An antibody Fv against a Campylobacter HMA domain

The surface covered by this antibody lay on an HMA domain-containing protein from Campylobacter. It comprised two helices and the loop that follows the first, with small and hydrophobic side chains set among lysines and other polar groups.

Target sequence: MKKFNLKNLDCANCAAQIEANVAKLDGVNSVSVNFLTTTMKIDFDENRRDEIIEKIKQVIKKLEPDTILEV

Starting antibody: VH: QVHLVQSGAEVKEPGSSVTVSCKASGGNAPLQHFSWVRQAPGQGLEWMGGIIMFLGEATSAQRFQGRVTFTADESTTTVYMDLSSLRSDDTAVYYCAREEVSFGRSPSSSSRFYAASWGQGTLVTVSS VL: EIVMTQSPATLSLSSGERATLSCRASRSVGHYLAWYQQKPGQAPRLLIYDAGKRATGFSARFAGSGSGTEFTLTISSLQSEDSAIYYCQQQYSPLKYTFGQGTKVEIK

Folding the sequences together gives this model.
């Protein structure tokens, strides 16, 4: 389980949309986005880390362009 | 209002392939999630797989892996299902559906997608 | 794979009666369950999501309930336009959705 901070995450609906879309990515086993702590907890295939992190950044950019995944 | 318009009915020979298209119009979602569902005559609904249009991320149900491919054309907002090595038990109506998210009510509740809008269906008949 | 089992297969009732449809999951799906209505010759139509939230355009006569492995769709005061096949679908496994086999509701 990895934990990442989501800089500038400022709405609960935005957190829910990021969570729902990341959960559908191939190689993501589980994810939760906590709006109150602005964190993503995620379990994913570590052999595909760079690919999956890039896809997560693409999801965030499309949904909330001001939110930054701090890797 | 989301509208899904599918390509017309097809009659196919065993061993051939079919492509069904599904053009979406309306709606403003930045990421668009589509499911494909089929229904053989007199039978229930069977989920085949889905695709996230912007990402091109596709998943197929295990029983169709190796025979089905899902693709998208973002410029026309169209998704495609390609099913190969057709056999008579592939005769069915094939539906595309656009998924919408239902948000969880608390931090411990996960959001989920469900098929809120459906295309009209495409009958594919595989000759016996 | 999560197997969804619906009962009964066919429910034949008079207009005005209460219809009760069951859906059972082979393992817990929490509250991540949808119901669809399909009339002859038409595409399925989303009726209930999240086990109990009614989709836009459906009367309060339709109510969903349940969690875990046991779910119920109730149609109070059955009307002729409610004749259809009803399918449940689990949404717990977002990449491996499955449907029940359907319950046909018909008016005598």
């Amino acid at each position: 389980m990895k934990k990442f901070n989501l800089k500038n995450l400022d709405c609960a609906n935005c957190a829910a949309q990021i969570e729902a879309n990341v959960a559908k990515l191939d190689g993501v086993n589980s994810v939760s986005v906590n709006f109150l702590t602005t964190t993503m907890k995620i379990d994913f295939d570590e052999n595909r880390r760079d690919e999956i992190i890039e896809k997560i950044k693409q999801v965030i950019k499309k949904l909330e362009p001001d939110t930054i995944l701090e890797v | 209002q989301v509208h899904l318009v599918q390509s017309g009915a097809e009659v196919k020979e065993p061993g051939s392939s079919v492509t069904v298209s599904c053009k979406a119009s309306g709606g403003n979602a930045p990421l668009q999630h589509f499911s494909w569902v089929r229904q053989a005559p007199g039978q229930g609904l069977e989920w085949m797989g889905g695709i996230i249009m912007f990402l091109g991320e596709a998943t197929s149900a295990q029983r169709f892996q190796g025979r089905v491919t899902f693709t998208a054309d973002e410029s026309t907002t169209t998704v495609y299902m390609d099913l190969s090595s057709l056999r008579s038990d592939d005769t069915a109506v094939y539906y595309c559906a656009r998924e919408e998210v239902s948000f969880g009510r608390s931090p411990s509740s996960s959001s989920r997608f469900y098929a809120a809008s459906w295309g009209q269906g495409t009958l594919v008949t595989v000759s016996s | 794979e999560i197997v969804m089992t619906q009962s009964p297969a066919t429910l034949s009732l008079s207009s005005g009666e209460r219809a009760t449809l069951s859906c059972r999951a082979s393992r817990s799906v929490g509250h991540y369950l949808a119901w669809y209505q399909q009339k002859p010759g038409q595409a399925p139509r989303l009726l209930i999501y999240d086990a109990g939230k009614r989709a836009t355009g459906f009367s309060a006569r339709f109510a969903g309930s349940g969690s875990g492995t046991e779910f119920t769709l109730t149609i109070s005061s059955l009307q002729s336009e409610d004749s259809a096949i009803y399918y449940c679908q689990q949404q717990y496994s977002p990449l491996k959705y499955t449907f029940g086999q359907g319950t046909k509701v018909e008016i005598k």

Residues are numbered sequentially along each chain, without an antibody numbering scheme. All structures were computed, and every effect on binding was judged from a model of the interface, with nothing measured. Each step was compared with the parent sequence, meaning the best design up to that point.

In the starting complex, heavy-chain CDR-H3 lay along the target's first helix, from N13 to K24. CDR-H1 bridged from target N21 to V59, K62 and L63 on the second helix, while CDR-H2 reached that helix and D26 in the loop.

The first step, heavy-chain E99→D with light-chain Y97→G, was predicted to impair binding. E99 had formed a salt bridge with target K24, which Y97 grazed. The variant could not be placed reliably on the target. A shorter acid may have fallen short of the lysine, or the missing ring may have left it less enclosed.

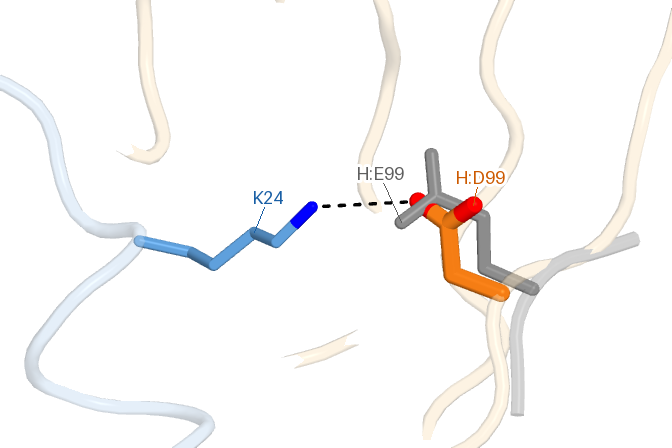
Heavy-chain E99→D beside target K24, with the old side chain in gray, the new one in orange and the target in blue. In every panel, a dashed line is a polar contact in that particular model; the discussion ignores those that don't recur across predictions.

Heavy-chain P30→K/L31→I was predicted to improve binding greatly. Proline had rested against target K62 and L63, whereas lysine lay against L63 and hydrogen-bonded to its backbone. Isoleucine kept the leucine's contacts with target N21, V59, K62 and L63. Heavy-chain F54 also gained target Q58 and V59, and heavy-chain I52 reached K24. Backbone carbonyls near a helix end are good partners for lysine, which may explain part of the gain, although the mutations were not separated. This became the parent sequence.

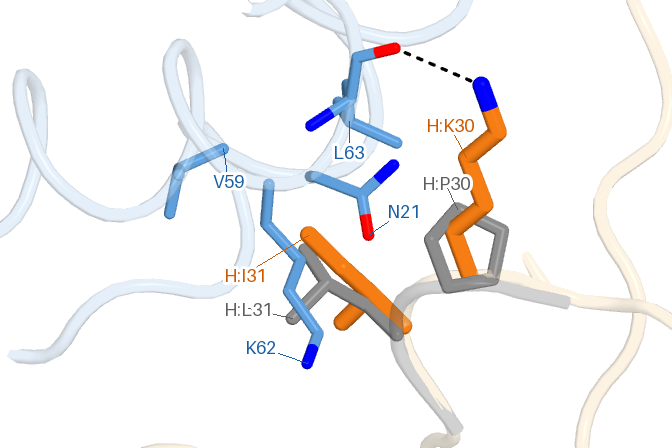
Heavy-chain P30→K/L31→I with target N21, V59, K62 and L63.

For heavy-chain I31→G/S110→R, the prediction was a severe impairment of binding, and no dependable model of the complex emerged. Glycine removed the side chain lying between the target helices, while arginine added bulk where serine had only brushed target E19. Either could have been responsible.

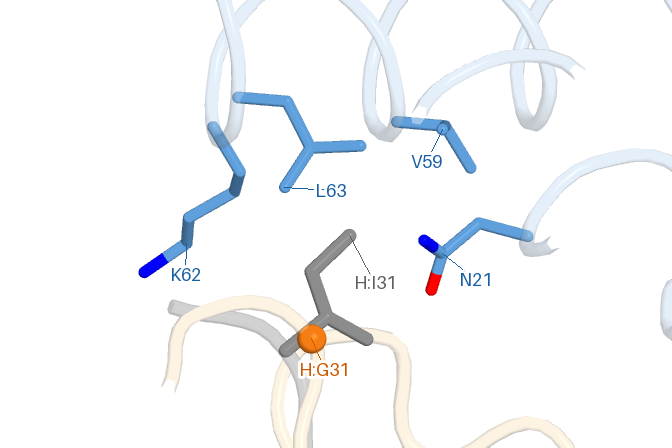
Heavy-chain I31→G with target N21, V59, K62 and L63.

Heavy-chain F54→N/E57→S was predicted to impair binding sharply. Asparagine retained target K62 but lost Q58 and V59. Serine kept the hydrogen bond to the backbone of target D26 but gave up the salt bridge with K55. The bond from heavy-chain K30 to target L63 also disappeared, as did a salt bridge between heavy-chain E74 and target K62. The hold on the second helix thus appeared to loosen at several points.

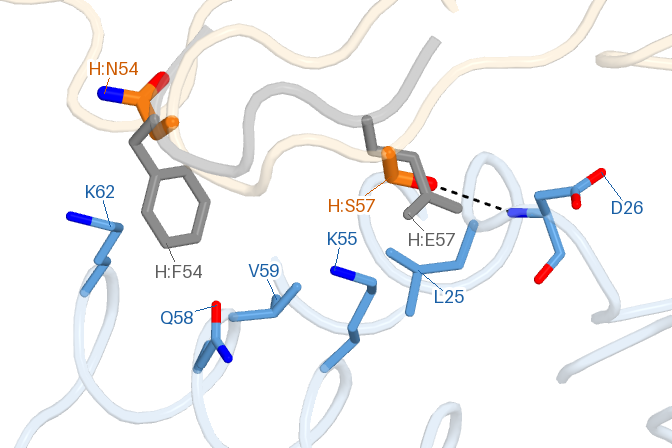
Heavy-chain F54→N/E57→S with target D26, K55, Q58, V59 and K62.

Binding was also predicted to suffer with heavy-chain F54→I/F103→L. Leucine preserved the contacts with target A16 and Q17, but isoleucine reached only K62, and the heavy-chain E74 salt bridge was again lost. This suggested that hydrophobicity at heavy-chain 54 was insufficient without the ring's reach.

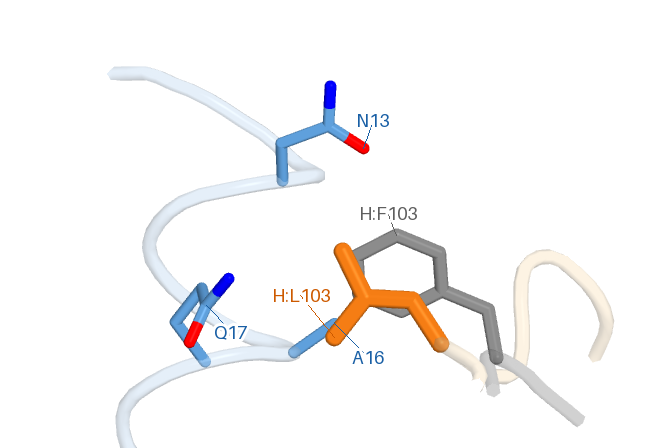
Heavy-chain F103→L with target N13, A16 and Q17.

Heavy-chain I31→F/E57→K was predicted to impair binding heavily and yielded no trustworthy placement. The ring may have crowded the space between the helices, and the charge reversal would have set a lysine against target K55, formerly a salt-bridge partner.

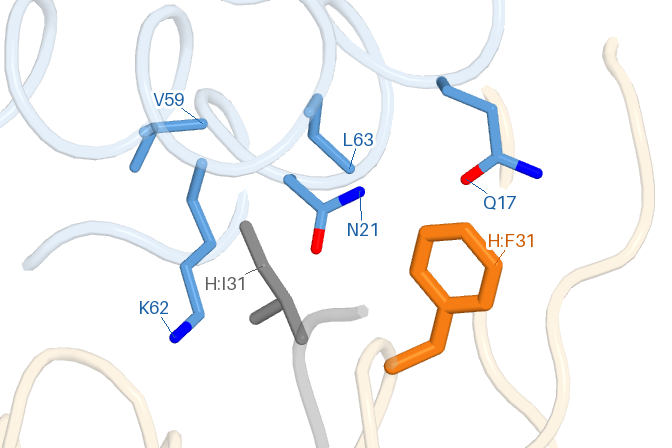
Heavy-chain I31→F, laid onto the parent's pose, with target Q17, N21, V59, K62 and L63.

With heavy-chain K30→E/I52→L, a large impairment of binding was predicted. Glutamate, which cannot donate a hydrogen bond to a carbonyl, lost the link to the backbone of target L63 and only skimmed K62 and L63. Leucine gave up target K24 for a marginal contact with L25. Both positions therefore engaged the target less closely.

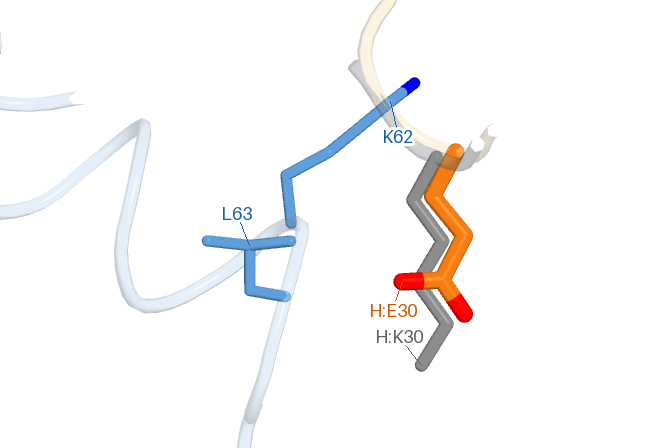
Heavy-chain K30→E with target K62 and L63.

Heavy-chain V101→F with light-chain L95→K was predicted to improve binding. Valine had scarcely reached target Q17 and A20, whereas phenylalanine lay across A16, Q17 and A20, where the small alanines left room for a ring. The light-chain leucine had contacted only target K24. Lysine kept that contact, added L25 and hydrogen-bonded to the backbone of A23, L25 and V28, where the first helix opens into the loop. Both mutations plausibly contributed, and both passed into the parent sequence.

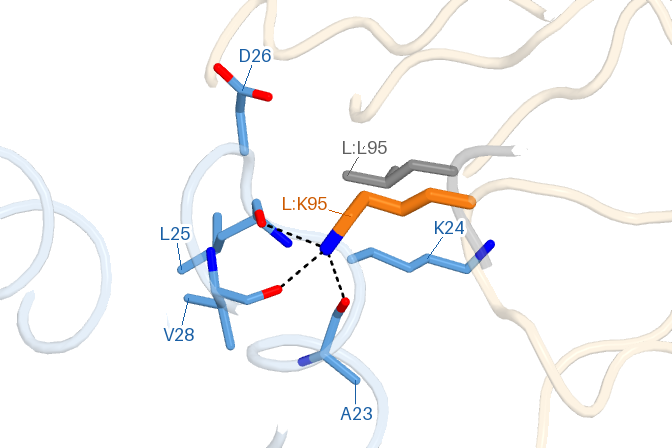
Light-chain L95→K with target A23, K24, L25, D26 and V28.

The step to heavy-chain I52→F/E99→F/S111→K was predicted to impair binding severely, leaving the arrangement of the complex uncertain. It introduced rings at positions that had contacted target K24, removed that lysine's salt-bridge partner and enlarged a serine near target A16. Crowding and lost charge pairing were both possible causes.

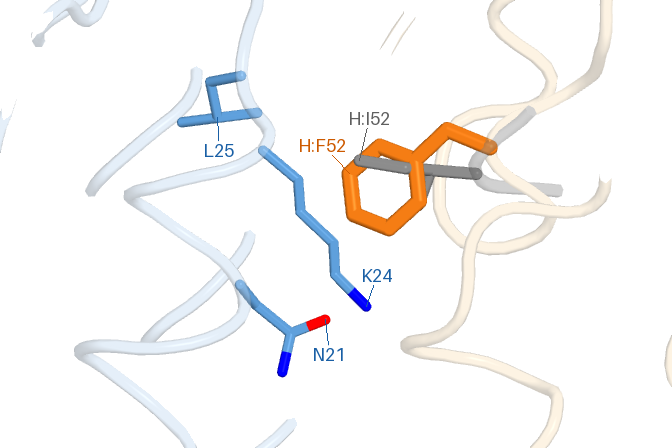
Heavy-chain I52→F with target N21, K24 and L25.

Heavy-chain H33→I/I52→M left predicted binding about the same. Isoleucine kept the histidine's contact with target K24 but lost its hydrogen bond to N21, while methionine exchanged K24 for N21 and L25. The hydrogen bond was either dispensable or offset by the new packing. The parent sequence was retained.

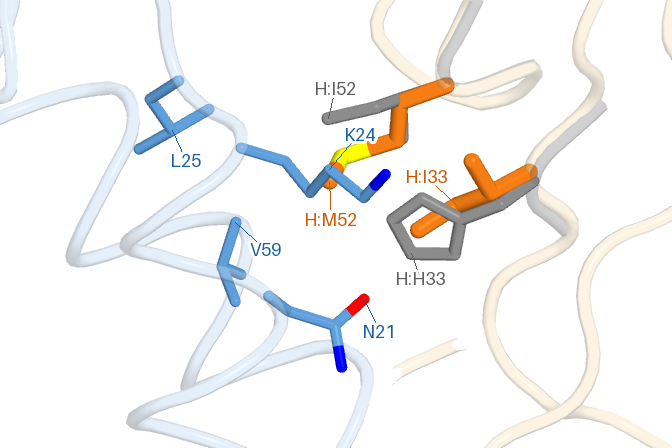
Heavy-chain H33→I/I52→M with target N21, K24, L25 and V59.

Heavy-chain L55→R/F101→I with light-chain Y97→N was predicted to impair binding greatly. No reliable complex was obtained, so only the former contacts offered clues. Heavy-chain L55 had touched target Q58 on a lysine-rich helix that might repel arginine, and F101 had covered A16, Q17 and A20. Light-chain Y97 had by then been hydrogen-bonded to target K24.

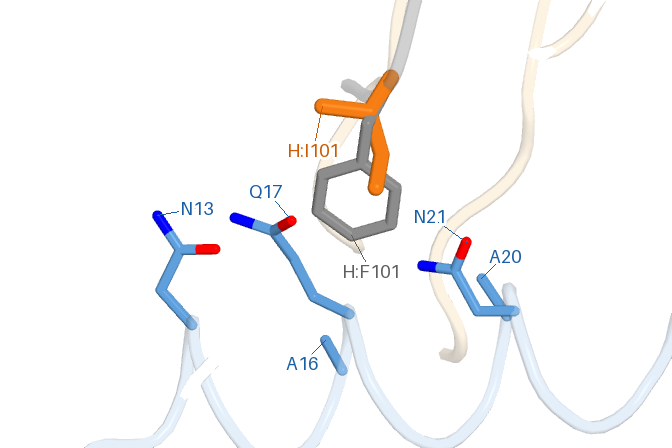
Heavy-chain F101→I, laid onto the parent's pose, with target N13, A16, Q17, A20 and N21.

Exchanging neighbouring side chains through heavy-chain F54→L/L55→F was predicted to impair binding. The new phenylalanine spread over target L25, K55, Q58 and V59, but leucine at heavy-chain 54 made no lasting contact, and heavy-chain E74 lost its salt bridge with target K62. A ring one position along apparently could not replace the original.

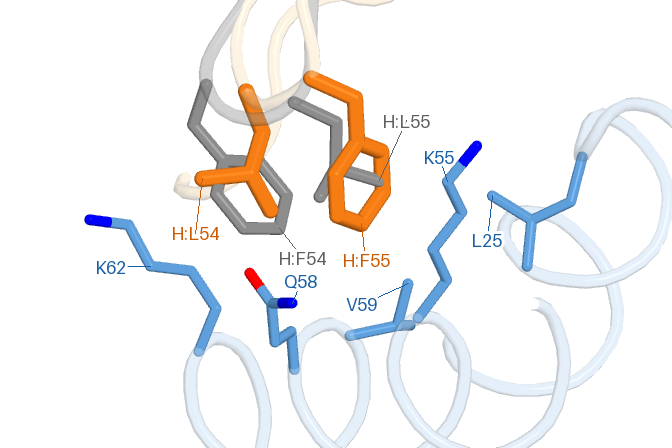
Heavy-chain F54→L/L55→F with target L25, K55, Q58, V59 and K62.

Little change in binding was predicted for heavy-chain I52→M with light-chain G30→N. Methionine again shifted from target K24 to L25, and the light-chain position stayed clear of the target. Heavy-chain 52 thus seemed to tolerate this flexible side chain, but the parent sequence stood.

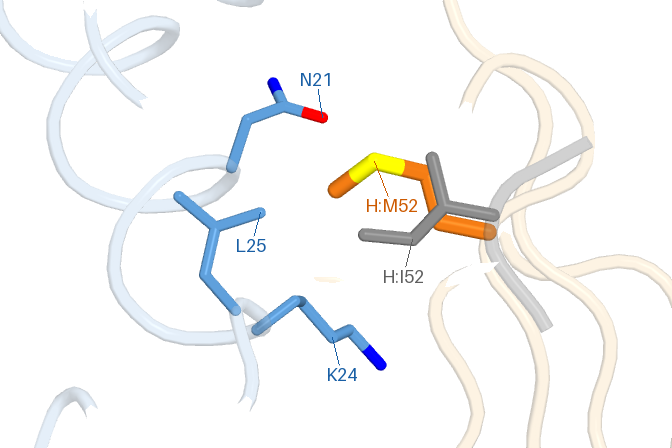
Heavy-chain I52→M with target N21, K24 and L25.

Heavy-chain I31→L/F54→Y with light-chain K95→R was predicted to impair binding markedly. Leucine lost target N21 and V59, tyrosine traded Q58 and V59 for a hydrogen bond to N21, and heavy-chain K30 came away from L63. Arginine formed a salt bridge with target D26 and bonded to the backbone of K24, but surrendered the lysine's bonds to A23, L25 and V28. The new polar contacts apparently did not make up for those losses.

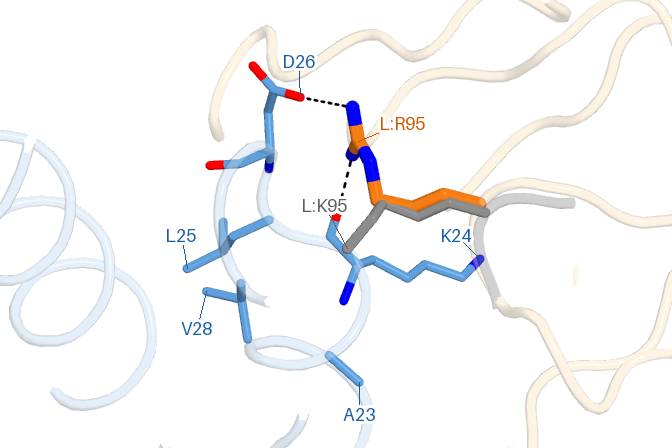
Light-chain K95→R with target A23, K24, L25, D26 and V28.

Heavy-chain K30→E/F54→W was likewise predicted to impair binding. Tryptophan retained target Q58, V59 and K62, although heavy-chain I31 lost V59 and heavy-chain E74 lost its salt bridge. Glutamate again missed the backbone of target L63 and merely grazed K62. That repeated loss pointed toward the glutamate, without clearing the larger ring.

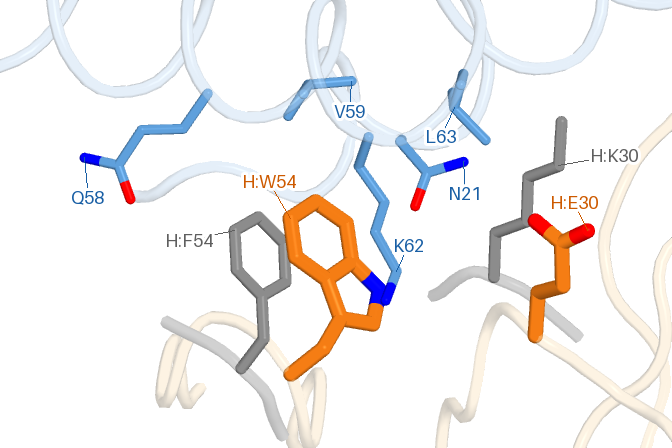
Heavy-chain K30→E/F54→W with target N21, Q58, V59, K62 and L63.

Heavy-chain E57→D/S109→G with light-chain Q91→Y was predicted to improve binding. Aspartate preserved the salt bridge with target K55 and the hydrogen bond to the backbone of D26. It escaped the nearby negative charge of D26, though it approached that of target E51. Heavy-chain T59 gained a hydrogen bond to target D26, and heavy-chain I52 and L55 added contacts with L25 and K55, respectively. The shorter acid may have let CDR-H2 settle closer. Neither accompanying mutation made a steady contact, but indirect effects could not be excluded. All three entered the parent sequence.

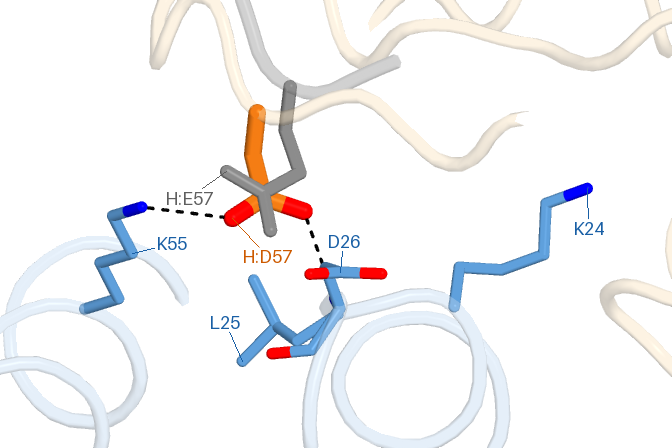
Heavy-chain E57→D with target K24, L25, D26 and K55.

For heavy-chain L55→S/F101→M, the models predicted impaired binding. Serine lost the leucine's contacts with target K55 and Q58, and methionine retained Q17 and A20 but not A16. Hydrogen bonds from heavy-chain T59 to target D26 and from light-chain K95 to target A23 also vanished. Reduced coverage of both helices was a likely explanation.

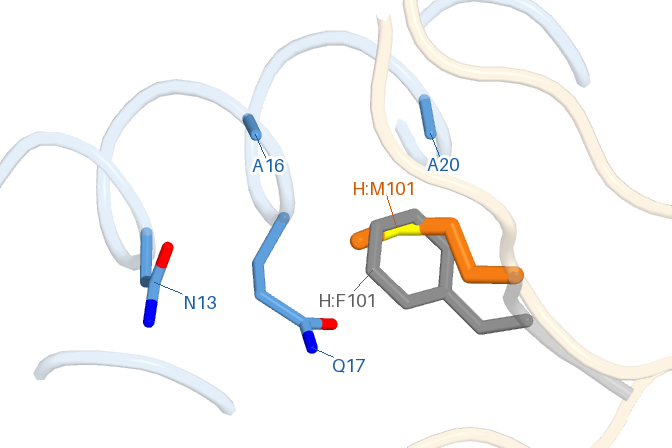
Heavy-chain F101→M with target N13, A16, Q17 and A20.

The best design overall carried heavy-chain P30→K/L31→I/E57→D/V101→F/S109→G and light-chain Q91→Y/L95→K. Its interface was modelled with confidence, and it was predicted to bind far better than the starting antibody.

Final antibody: VH: QVHLVQSGAEVKEPGSSVTVSCKASGGNAKIQHFSWVRQAPGQGLEWMGGIIMFLGDATSAQRFQGRVTFTADESTTTVYMDLSSLRSDDTAVYYCAREEFSFGRSPSGSSRFYAASWGQGTLVTVSS VL: EIVMTQSPATLSLSSGERATLSCRASRSVGHYLAWYQQKPGQAPRLLIYDAGKRATGFSARFAGSGSGTEFTLTISSLQSEDSAIYYCQQYYSPKKYTFGQGTKVEIK

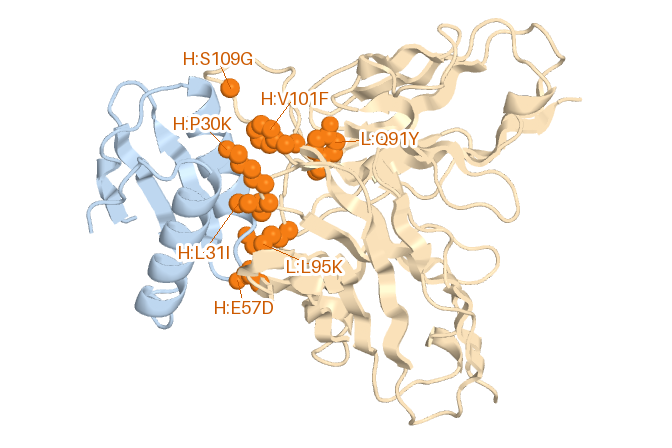
The whole final complex, with the target in pale blue, the antibody in pale orange and side chains differing from the start as orange spheres.

The predictions favored lysines at heavy-chain 30 and light-chain 95, donating hydrogen bonds to the target backbone at the ends of its helices. On the second helix they favored isoleucine, phenylalanine and leucine at heavy-chain 31, 54 and 55, with a short acid at heavy-chain 57 pairing with target K55. On the first they favored phenylalanine at heavy-chain 101 over target A16, Q17 and A20. Target K24 was enclosed by heavy-chain E99 and F113 and light-chain Y97, with isoleucine or methionine tolerated nearby at heavy-chain 52.

Because mutations always came in combination, these preferences remained inferences. The designs with weaker predicted binding argued against an acid at heavy-chain 30, glycine or a ring at heavy-chain 31, replacing heavy-chain F54, removing the negative charge at heavy-chain 57, and stripping target K24 of its polar partners.